Q: What are we starting with, and how does it sit?

A: A nanobody modelled against a cupin domain-containing protein from Pseudomonas. All structures and binding outcomes here are computed predictions, not measurements.

Q: Here are the sequences, numbered sequentially along each chain rather than by an antibody scheme.

Target: MSGLTFFKLSDPGIGETGAPAADRLVEGAPTWTTWQLDQQSDRNVATGIWEVTPGAYRSVKGTTWEYCHILSGVSELIEDGQLPRRIQAGDSFVMKPGFTGVWKVLETTRKVWVTVEQQE

Starting binder: QVQLQESGGGLVQAGGSLRLSCATSTHDSSIYALAWFRQAPGKEREFVAVLNLVRGSTDYANSVKNRFTISRDNAKNTVYLQMNSLKPEDTAVYYCAALVEGDRPRDGYATVNWGQGTQVTVSS

Predicted complex (target, then binder):
């Protein structure tokens, strides 16, 4: 058994499609695909790829700590009460537990992500 | 699962008009938005228009504003896309989509149900 999981960025396989919930839709009709490529359930850790089409939605992290690295596209992150921050290919950031804001997708955006869920 | 059936595609000259229809299932009250997308050969599927059923509002891609209108006939469970002043750049397969509330809202998750698509071709 390999101790490695590799991400196939050009062909990640069949992903799970989704969209913002009704109370989180801000603009347009953004839709996304999530590929969960590895998971450590006993440590509440998961990682994978995510891609979203243009539009805007409210992002609420609750108990999730999430590291993101942007592979392609252009978006803005607009934390409640803050000025917009542009994000694009090559950028990395963390959305901490309790984050609330708007993710505005200007060009289809793809990221690698790592989530850690805090126990409640 | 919501079933979607598009119709009304075809060939039209530049400057012309076309009306697309999408029949929706009568049994899924969890639909909160109905949308149109399009995909031209070699391009990504792109947003065209959305009708937000919760707020009663509409939104459009900049490239189609003031030319396209999304509407719904509640009695027929049908959503329409009226396309006026068509350009060759509007040539694409047009897809109807239903945004359906998921079972766990904690992550902002909803599902998307897609129709089969209808071809629109705009000749110059």
């Amino acid at each position: 058994m390999s101790g490695l999981t590799f991400f196939k960025l050009s062909d990640p396989g069949i992903g799970e499609t989704g969209a913002p919930a009704a109370d989180r839709l801000v603009e347009g009709a953004p839709t996304w695909t999530t590929w969960q490529l590895d998971q450590q359930s006993d440590r509440n850790v998961a990682t994978g790829i995510w891609e979203v089409t243009p539009g805007a939605y409210r992002s609420v992290k609750g108990t999730t700590w999430e590291y993101c690295h942007i592979l392609s596209g252009v978006s803005e992150l607009i934390e409640d009460g803050q000025l917009p921050r542009r994000i694009q290919a090559g950028d990395s950031f963390v959305m901490k537990p309790g984050f609330t804001g708007v993710w505005k997708v200007l060009e289809t955006t793809r990221k690698v992500w790592v989530t850690v869920e805090q126990q409640e | 699962q919501v079933q979607l059936q598009e119709s009304g595609g075809g060939l039209v000259q530049a400057g012309g008009s076309l009306r697309l229809s999408c029949a929706t299932s009568t049994h899924d009250s969890s639909i909160y938005a109905l949308a149109w997308f399009r995909q031209a050969p070699g391009k990504e599927r792109e947003f065209v228009a959305v009708l937000n059923l919760v707020r009663g509002s509409t939104d459009y891609a900049n490239s189609v504003k003031n030319r396209f209108t999304i509407s719904r006939d509640n009695a027929k469970n049908t959503v329409y896309l009226q396309m006026n002043s068509l350009k060759p750049e509007d040539t694409a397969v047009y897809y109807c989509a239903a945004l359906v509330e998921g079972d766990r809202p904690r992550d902002g998750y909803a599902t998307v149900n897609w129709g089969q698509g209808t071809q629109v071709t705009v000749s110059s």

Which parts meet?

A: The nanobody holds target residues Gly18 to Thr31. In its CDR3, Gly108 and Ala110 form backbone hydrogen bonds with target Ala21 and Ala19, while its CDR1 residue Tyr32 lies against target Ala21, Ala22 and Leu25. Binder Phe37, Phe47, Val50 and Asp59 gather around the target's Gly28–Ala29 loop.

Q: Does Glu101Asn in the binder improve binding?

A: No, predicted binding stays about the same. Both CDR3 residues hydrogen-bond to the backbone of target Ala22, so the charge seems dispensable. The starting design remains the running best.

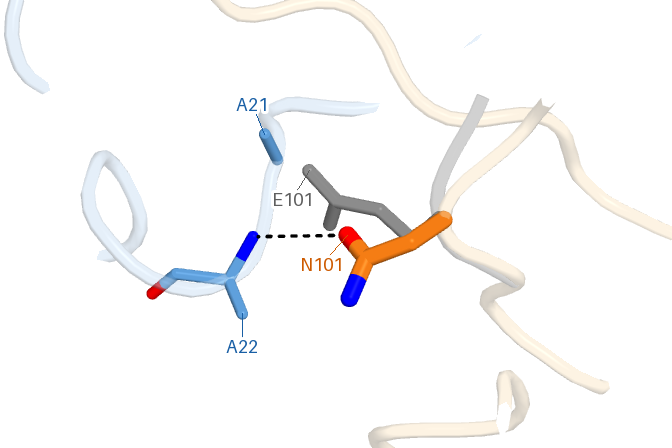
Glu101Asn near target Ala21 and Ala22, with the old side chain gray, the new one orange and target residues blue. Dashes in these pictures mark polar contacts in a single prediction; the text goes by what most predictions agree on, which may be fewer bonds.

Q: Verdict on Gly108Ala?

A: Strongly detrimental in the prediction. The glycine's backbone bonds to target Ala21, whereas the variant has no reliable placement. A methyl group may crowd this close approach or disfavor the loop's shape.

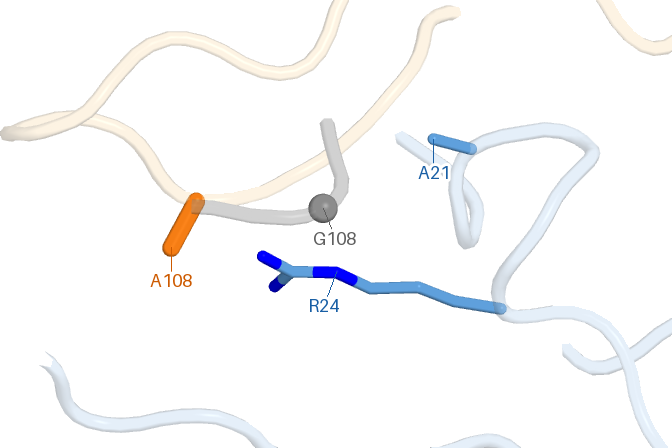
Gly108Ala overlaid on the earlier pose, near target Ala21 and Arg24.

Q: True or false: Tyr109Asn would outperform the running best.

A: True, by a large predicted margin. The CDR3 tyrosine only grazes target Ala19, Ala21 and Trp32, while asparagine hydrogen-bonds to that tryptophan. A smaller polar residue apparently fits better, even though binder Leu99 loses its packing on target Ala19. This becomes the running best.

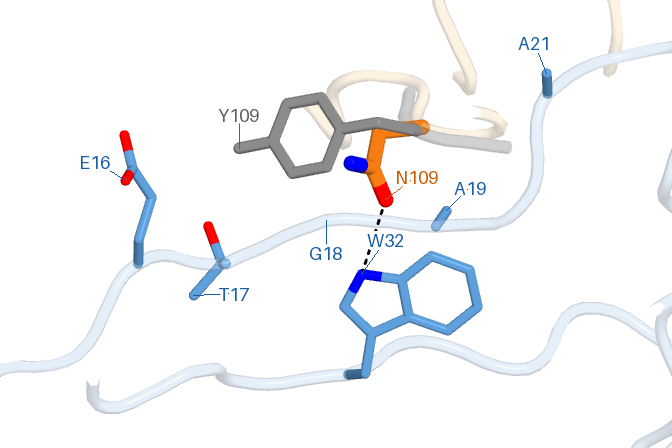
Tyr109Asn with target residues including Ala19, Ala21 and Trp32.

Q: Would Tyr32Trp, Glu101Ala and Pro105Val together be worth keeping?

A: No, predicted binding declines sharply, and the model cannot place the variant confidently. Tryptophan may be too bulky for the tyrosine's spot on target Ala21, Ala22 and Leu25, and alanine lacks a side chain able to bond to Ala22. The proline only brushes target Ala21. No single substitution can be blamed.

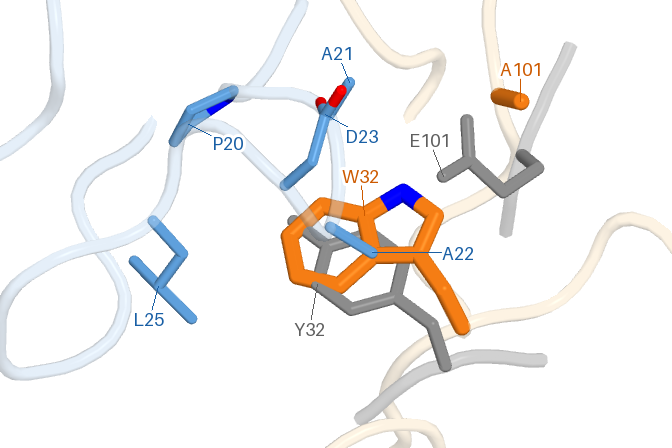
Tyr32Trp and Glu101Ala beside target Pro20 to Asp23 and Leu25.

Q: A colleague expects poorer binding with Tyr32Phe, Ser57Arg and Arg106Lys. Is that so?

A: No, it is predicted to bind more strongly. Phenylalanine keeps the packing on target Ala21 and Ala22, but gives up that on Leu25 and the hydrogen bond to Pro20's backbone. Arg57 in CDR2 gains slight contact with target Val26, and Lys106, like its predecessor, skims target Arg24. Binder Asp59 is no longer close to the like-charged target Glu27, which might help. All three enter the running best, with credit unresolved.

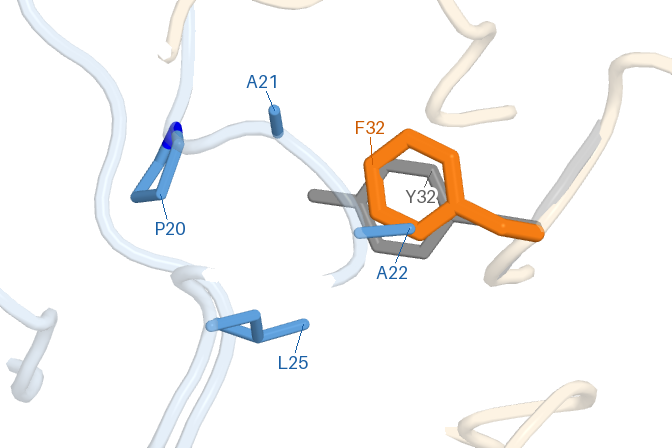
Tyr32Phe beside target Pro20, Ala21, Ala22 and Leu25.

Q: Does Ala110Gly make a better or a worse binder?

A: A worse one, as modelled. The backbone bond to target Ala19 survives and binder Val112 gains packing on target Thr31, but binder Asn109 loses its bond to target Trp32. Glycine may loosen this part of CDR3.

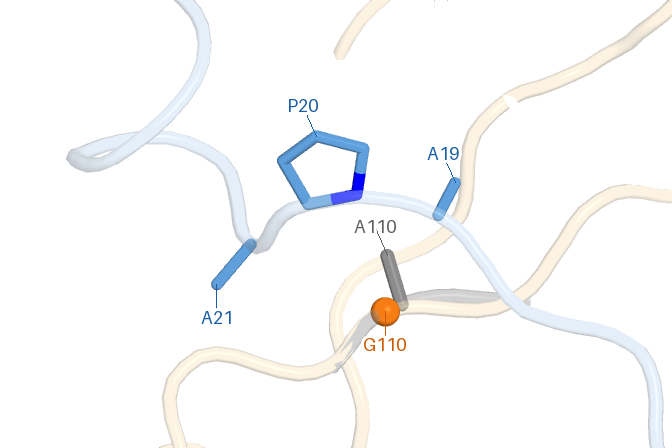
Ala110Gly near target Ala19, Pro20 and Ala21.

Q: Does Glu101Ile help?

A: No, predicted binding weakens. Glutamate here touches target Ala21 and Ala22 only lightly, and isoleucine makes no lasting contact, though binder Ala110 gains packing on target Ala19. Since asparagine is tolerated, the position seems to prefer polarity.

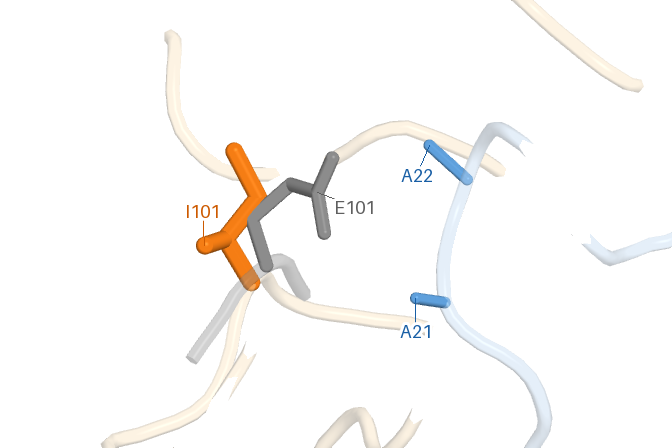
Glu101Ile near target Ala21 and Ala22.

Q: Verdict on Leu99Tyr?

A: Beneficial, the model predicts. In the running best, this CDR3 leucine rests on target Ala19 alone. Tyrosine also reaches target Ala29 and Thr31 and hydrogen-bonds to Ala29's backbone, plausibly tying both ends of the bound stretch together. It joins the running best.

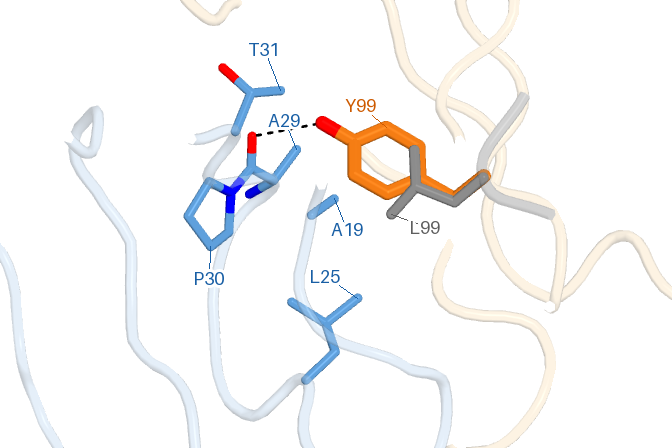
Leu99Tyr with target Ala19, Leu25, Ala29, Pro30 and Thr31.

Q: True or false: Ala33Ser would beat the running best.

A: False, it is expected to underperform. Either CDR1 residue just grazes target Leu25, but with serine, binder Phe47 and Asp59 lose their contacts with target Gly28. The hydroxyl may disturb the surface cradling that loop.

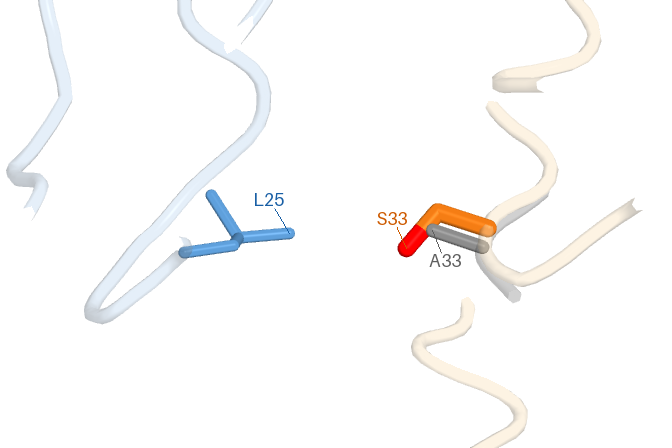
Ala33Ser beside target Leu25.

Q: Would Ala33Gly be worth adopting?

A: No, computed binding declines. The light touch on target Leu25 disappears. With serine also worse, alanine's small nonpolar methyl seems to fit this spot best.

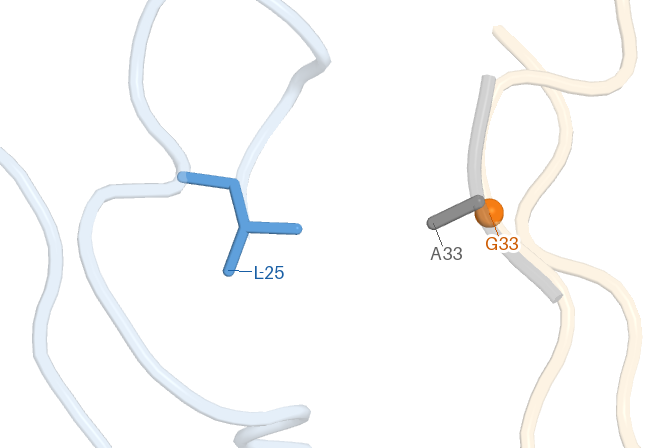
Ala33Gly beside target Leu25.

Q: My colleague thinks Phe32Tyr, Asp59His and Tyr99Phe together bind more poorly. Do you agree?

A: Yes, much more poorly in the prediction. Tyr32 regains its bond to target Pro20, but His59 and Phe99 keep only their packing, losing hydrogen bonds to the backbones of target Gly28 and Ala29. Binder Asn109 also loses its bonds to target Ala19 and Trp32. Those losses probably outweigh the gain, though the substitutions cannot be separated.

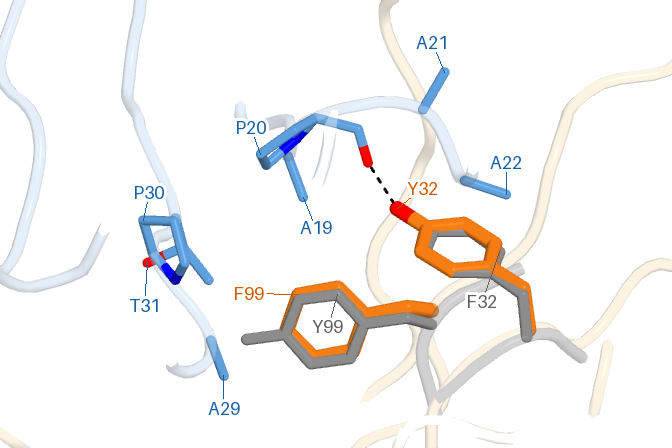
Phe32Tyr and Tyr99Phe with target Ala19 to Ala22 and Ala29 to Thr31.

Q: Better or worse with Phe32Val, Val50Ile and Val112Arg?

A: Predicted to be far worse, with no dependable pose. Valine removes the ring covering target Ala21, Ala22 and Leu25. Isoleucine adds bulk against target Gly28 and Ala29, and arginine brings a long charged chain where valine skims target Gly18, Ala19 and Thr31. Any of them could be responsible.

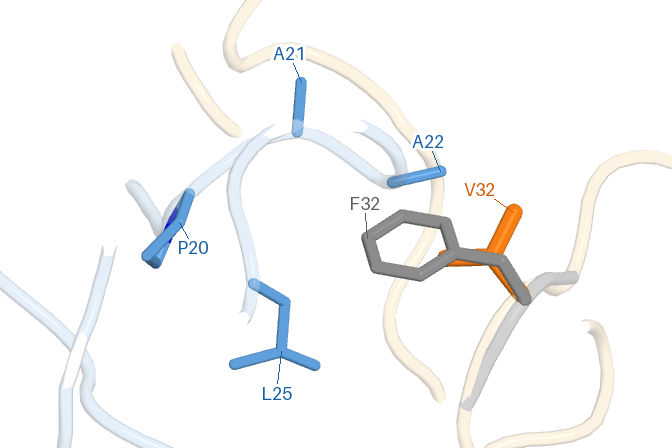
Phe32Val overlaid on the earlier pose, beside target Pro20, Ala21, Ala22 and Leu25.

Q: Do Phe32Tyr, Val54Lys and Arg55Thr improve binding?

A: No, modelled binding drops. Tyrosine keeps the packing and adds its bond to target Pro20. In CDR2, Lys54 brushes target Ala22 as valine does, while Thr55 loses arginine's faint contact with target Leu25 and Val26. These small changes do not clearly explain the decline.

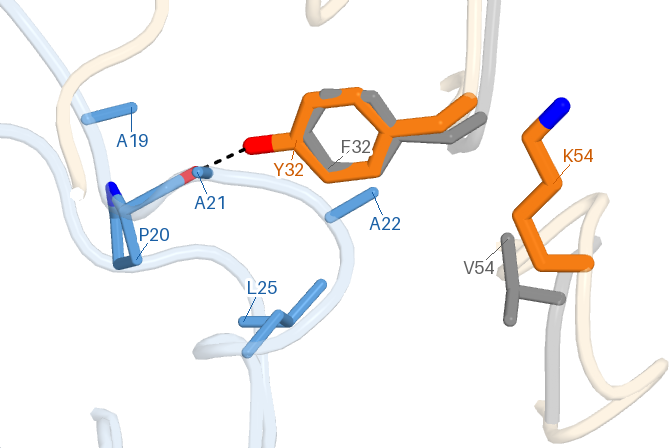
Phe32Tyr and Val54Lys near target Ala19 to Ala22 and Leu25.

Q: Verdict on Arg55Leu?

A: Neutral, as predicted by the model. Leucine replaces those faint contacts with packing on target Val26, but this nonpolar pairing brings no clear advantage. Arg55 stays.

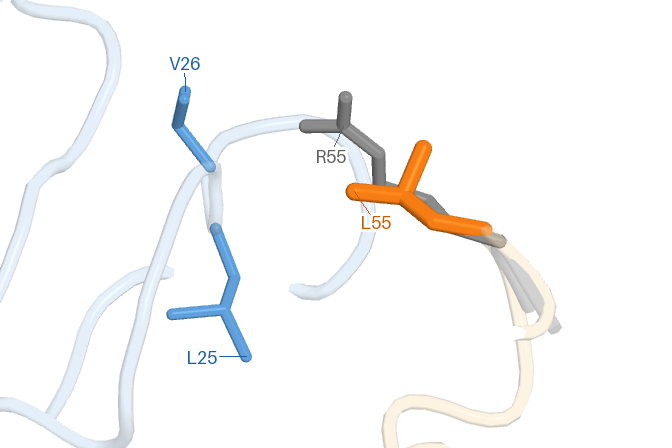
Arg55Leu beside target Leu25 and Val26.

Q: True or false: Asn109His would outperform the running best.

A: False, the two are predicted to roughly tie. Histidine trades hydrogen bonds to target Trp32 and Ala19's backbone for packing on Trp32. Those bonds therefore seem replaceable, and being smaller than tyrosine may matter more. Asn109 stays.

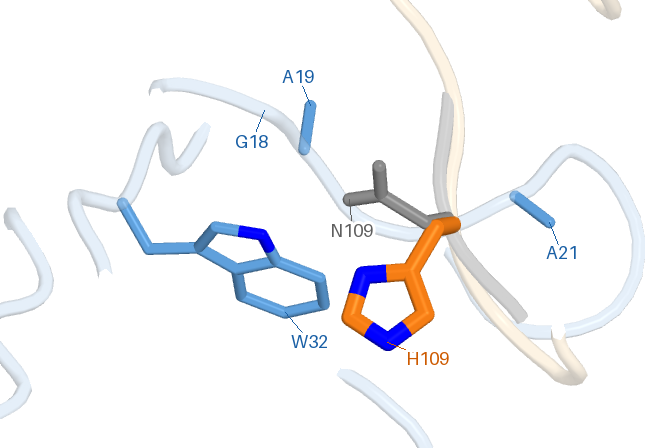
Asn109His with target Gly18, Ala19, Ala21 and Trp32.

Q: Would Phe32Thr, Val54Pro and Tyr99Phe be worth keeping?

A: No, predicted binding falls steeply and the pose moves. Thr32 and Pro54 make no stable target contact, and Phe99 retains only target Ala19. Binder Val50 and Asp59 lose their packing on target Gly28, and binder Asn109 its bond to target Trp32. The loss is too widespread to assign to one substitution.

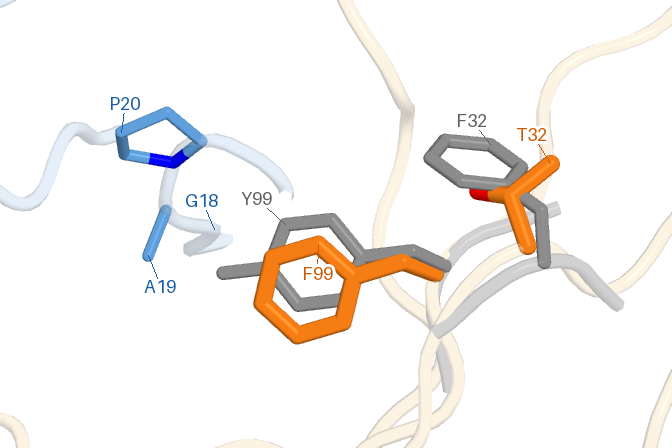
Phe32Thr and Tyr99Phe near target Gly18, Ala19 and Pro20, with the old binder overlaid on the new pose.

Q: My colleague suspects that Phe32Leu weakens binding. Does it?

A: Yes, greatly, according to the prediction, which finds no convincing pose. Leucine is also hydrophobic, so this lone substitution suggests that target Ala21, Ala22 and Leu25 need the broad, flat face of a ring.

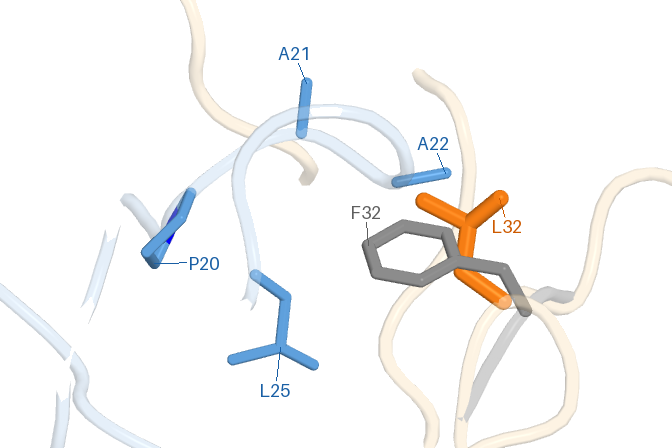
Phe32Leu overlaid on the earlier pose, beside target Pro20, Ala21, Ala22 and Leu25.

Q: Which design is best overall?

A: The one carrying Tyr32Phe, Ser57Arg, Leu99Tyr, Arg106Lys and Tyr109Asn. It has a confidently modelled interface and is predicted to bind far better than the start.

Final binder: QVQLQESGGGLVQAGGSLRLSCATSTHDSSIFALAWFRQAPGKEREFVAVLNLVRGRTDYANSVKNRFTISRDNAKNTVYLQMNSLKPEDTAVYYCAAYVEGDRPKDGNATVNWGQGTQVTVSS

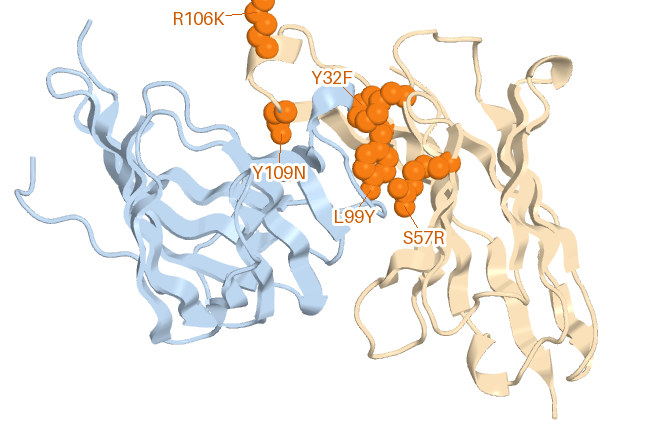
The final complex, with the target pale blue, the binder pale orange and side chains differing from the start as orange spheres.

Q: What does this target want from a binder?

A: The predictions favor backbone hydrogen bonds and rings laid over the target's small side chains. On the binder, Gly108 and Ala110 pair with target Ala21 and Ala19. Position 32 suits phenylalanine or tyrosine, and Tyr99 bridges target Ala19, Ala29 and Thr31. Position 109 prefers asparagine or histidine beside target Trp32, and 101 a polar side chain near target Ala22. Binder Phe37, Phe47, Val50 and Asp59 hold the target's Gly28–Ala29 loop, although none is varied alone. Asp59 remains close to target Glu27 in the final design, so that like-charge pairing seems tolerable.

The predictions argue against leucine at binder position 32, alanine at 108, glycine at 110, isoleucine at 101, and serine or glycine at 33. Removing Tyr99's hydroxyl also looks risky, though that evidence comes only from combined substitutions.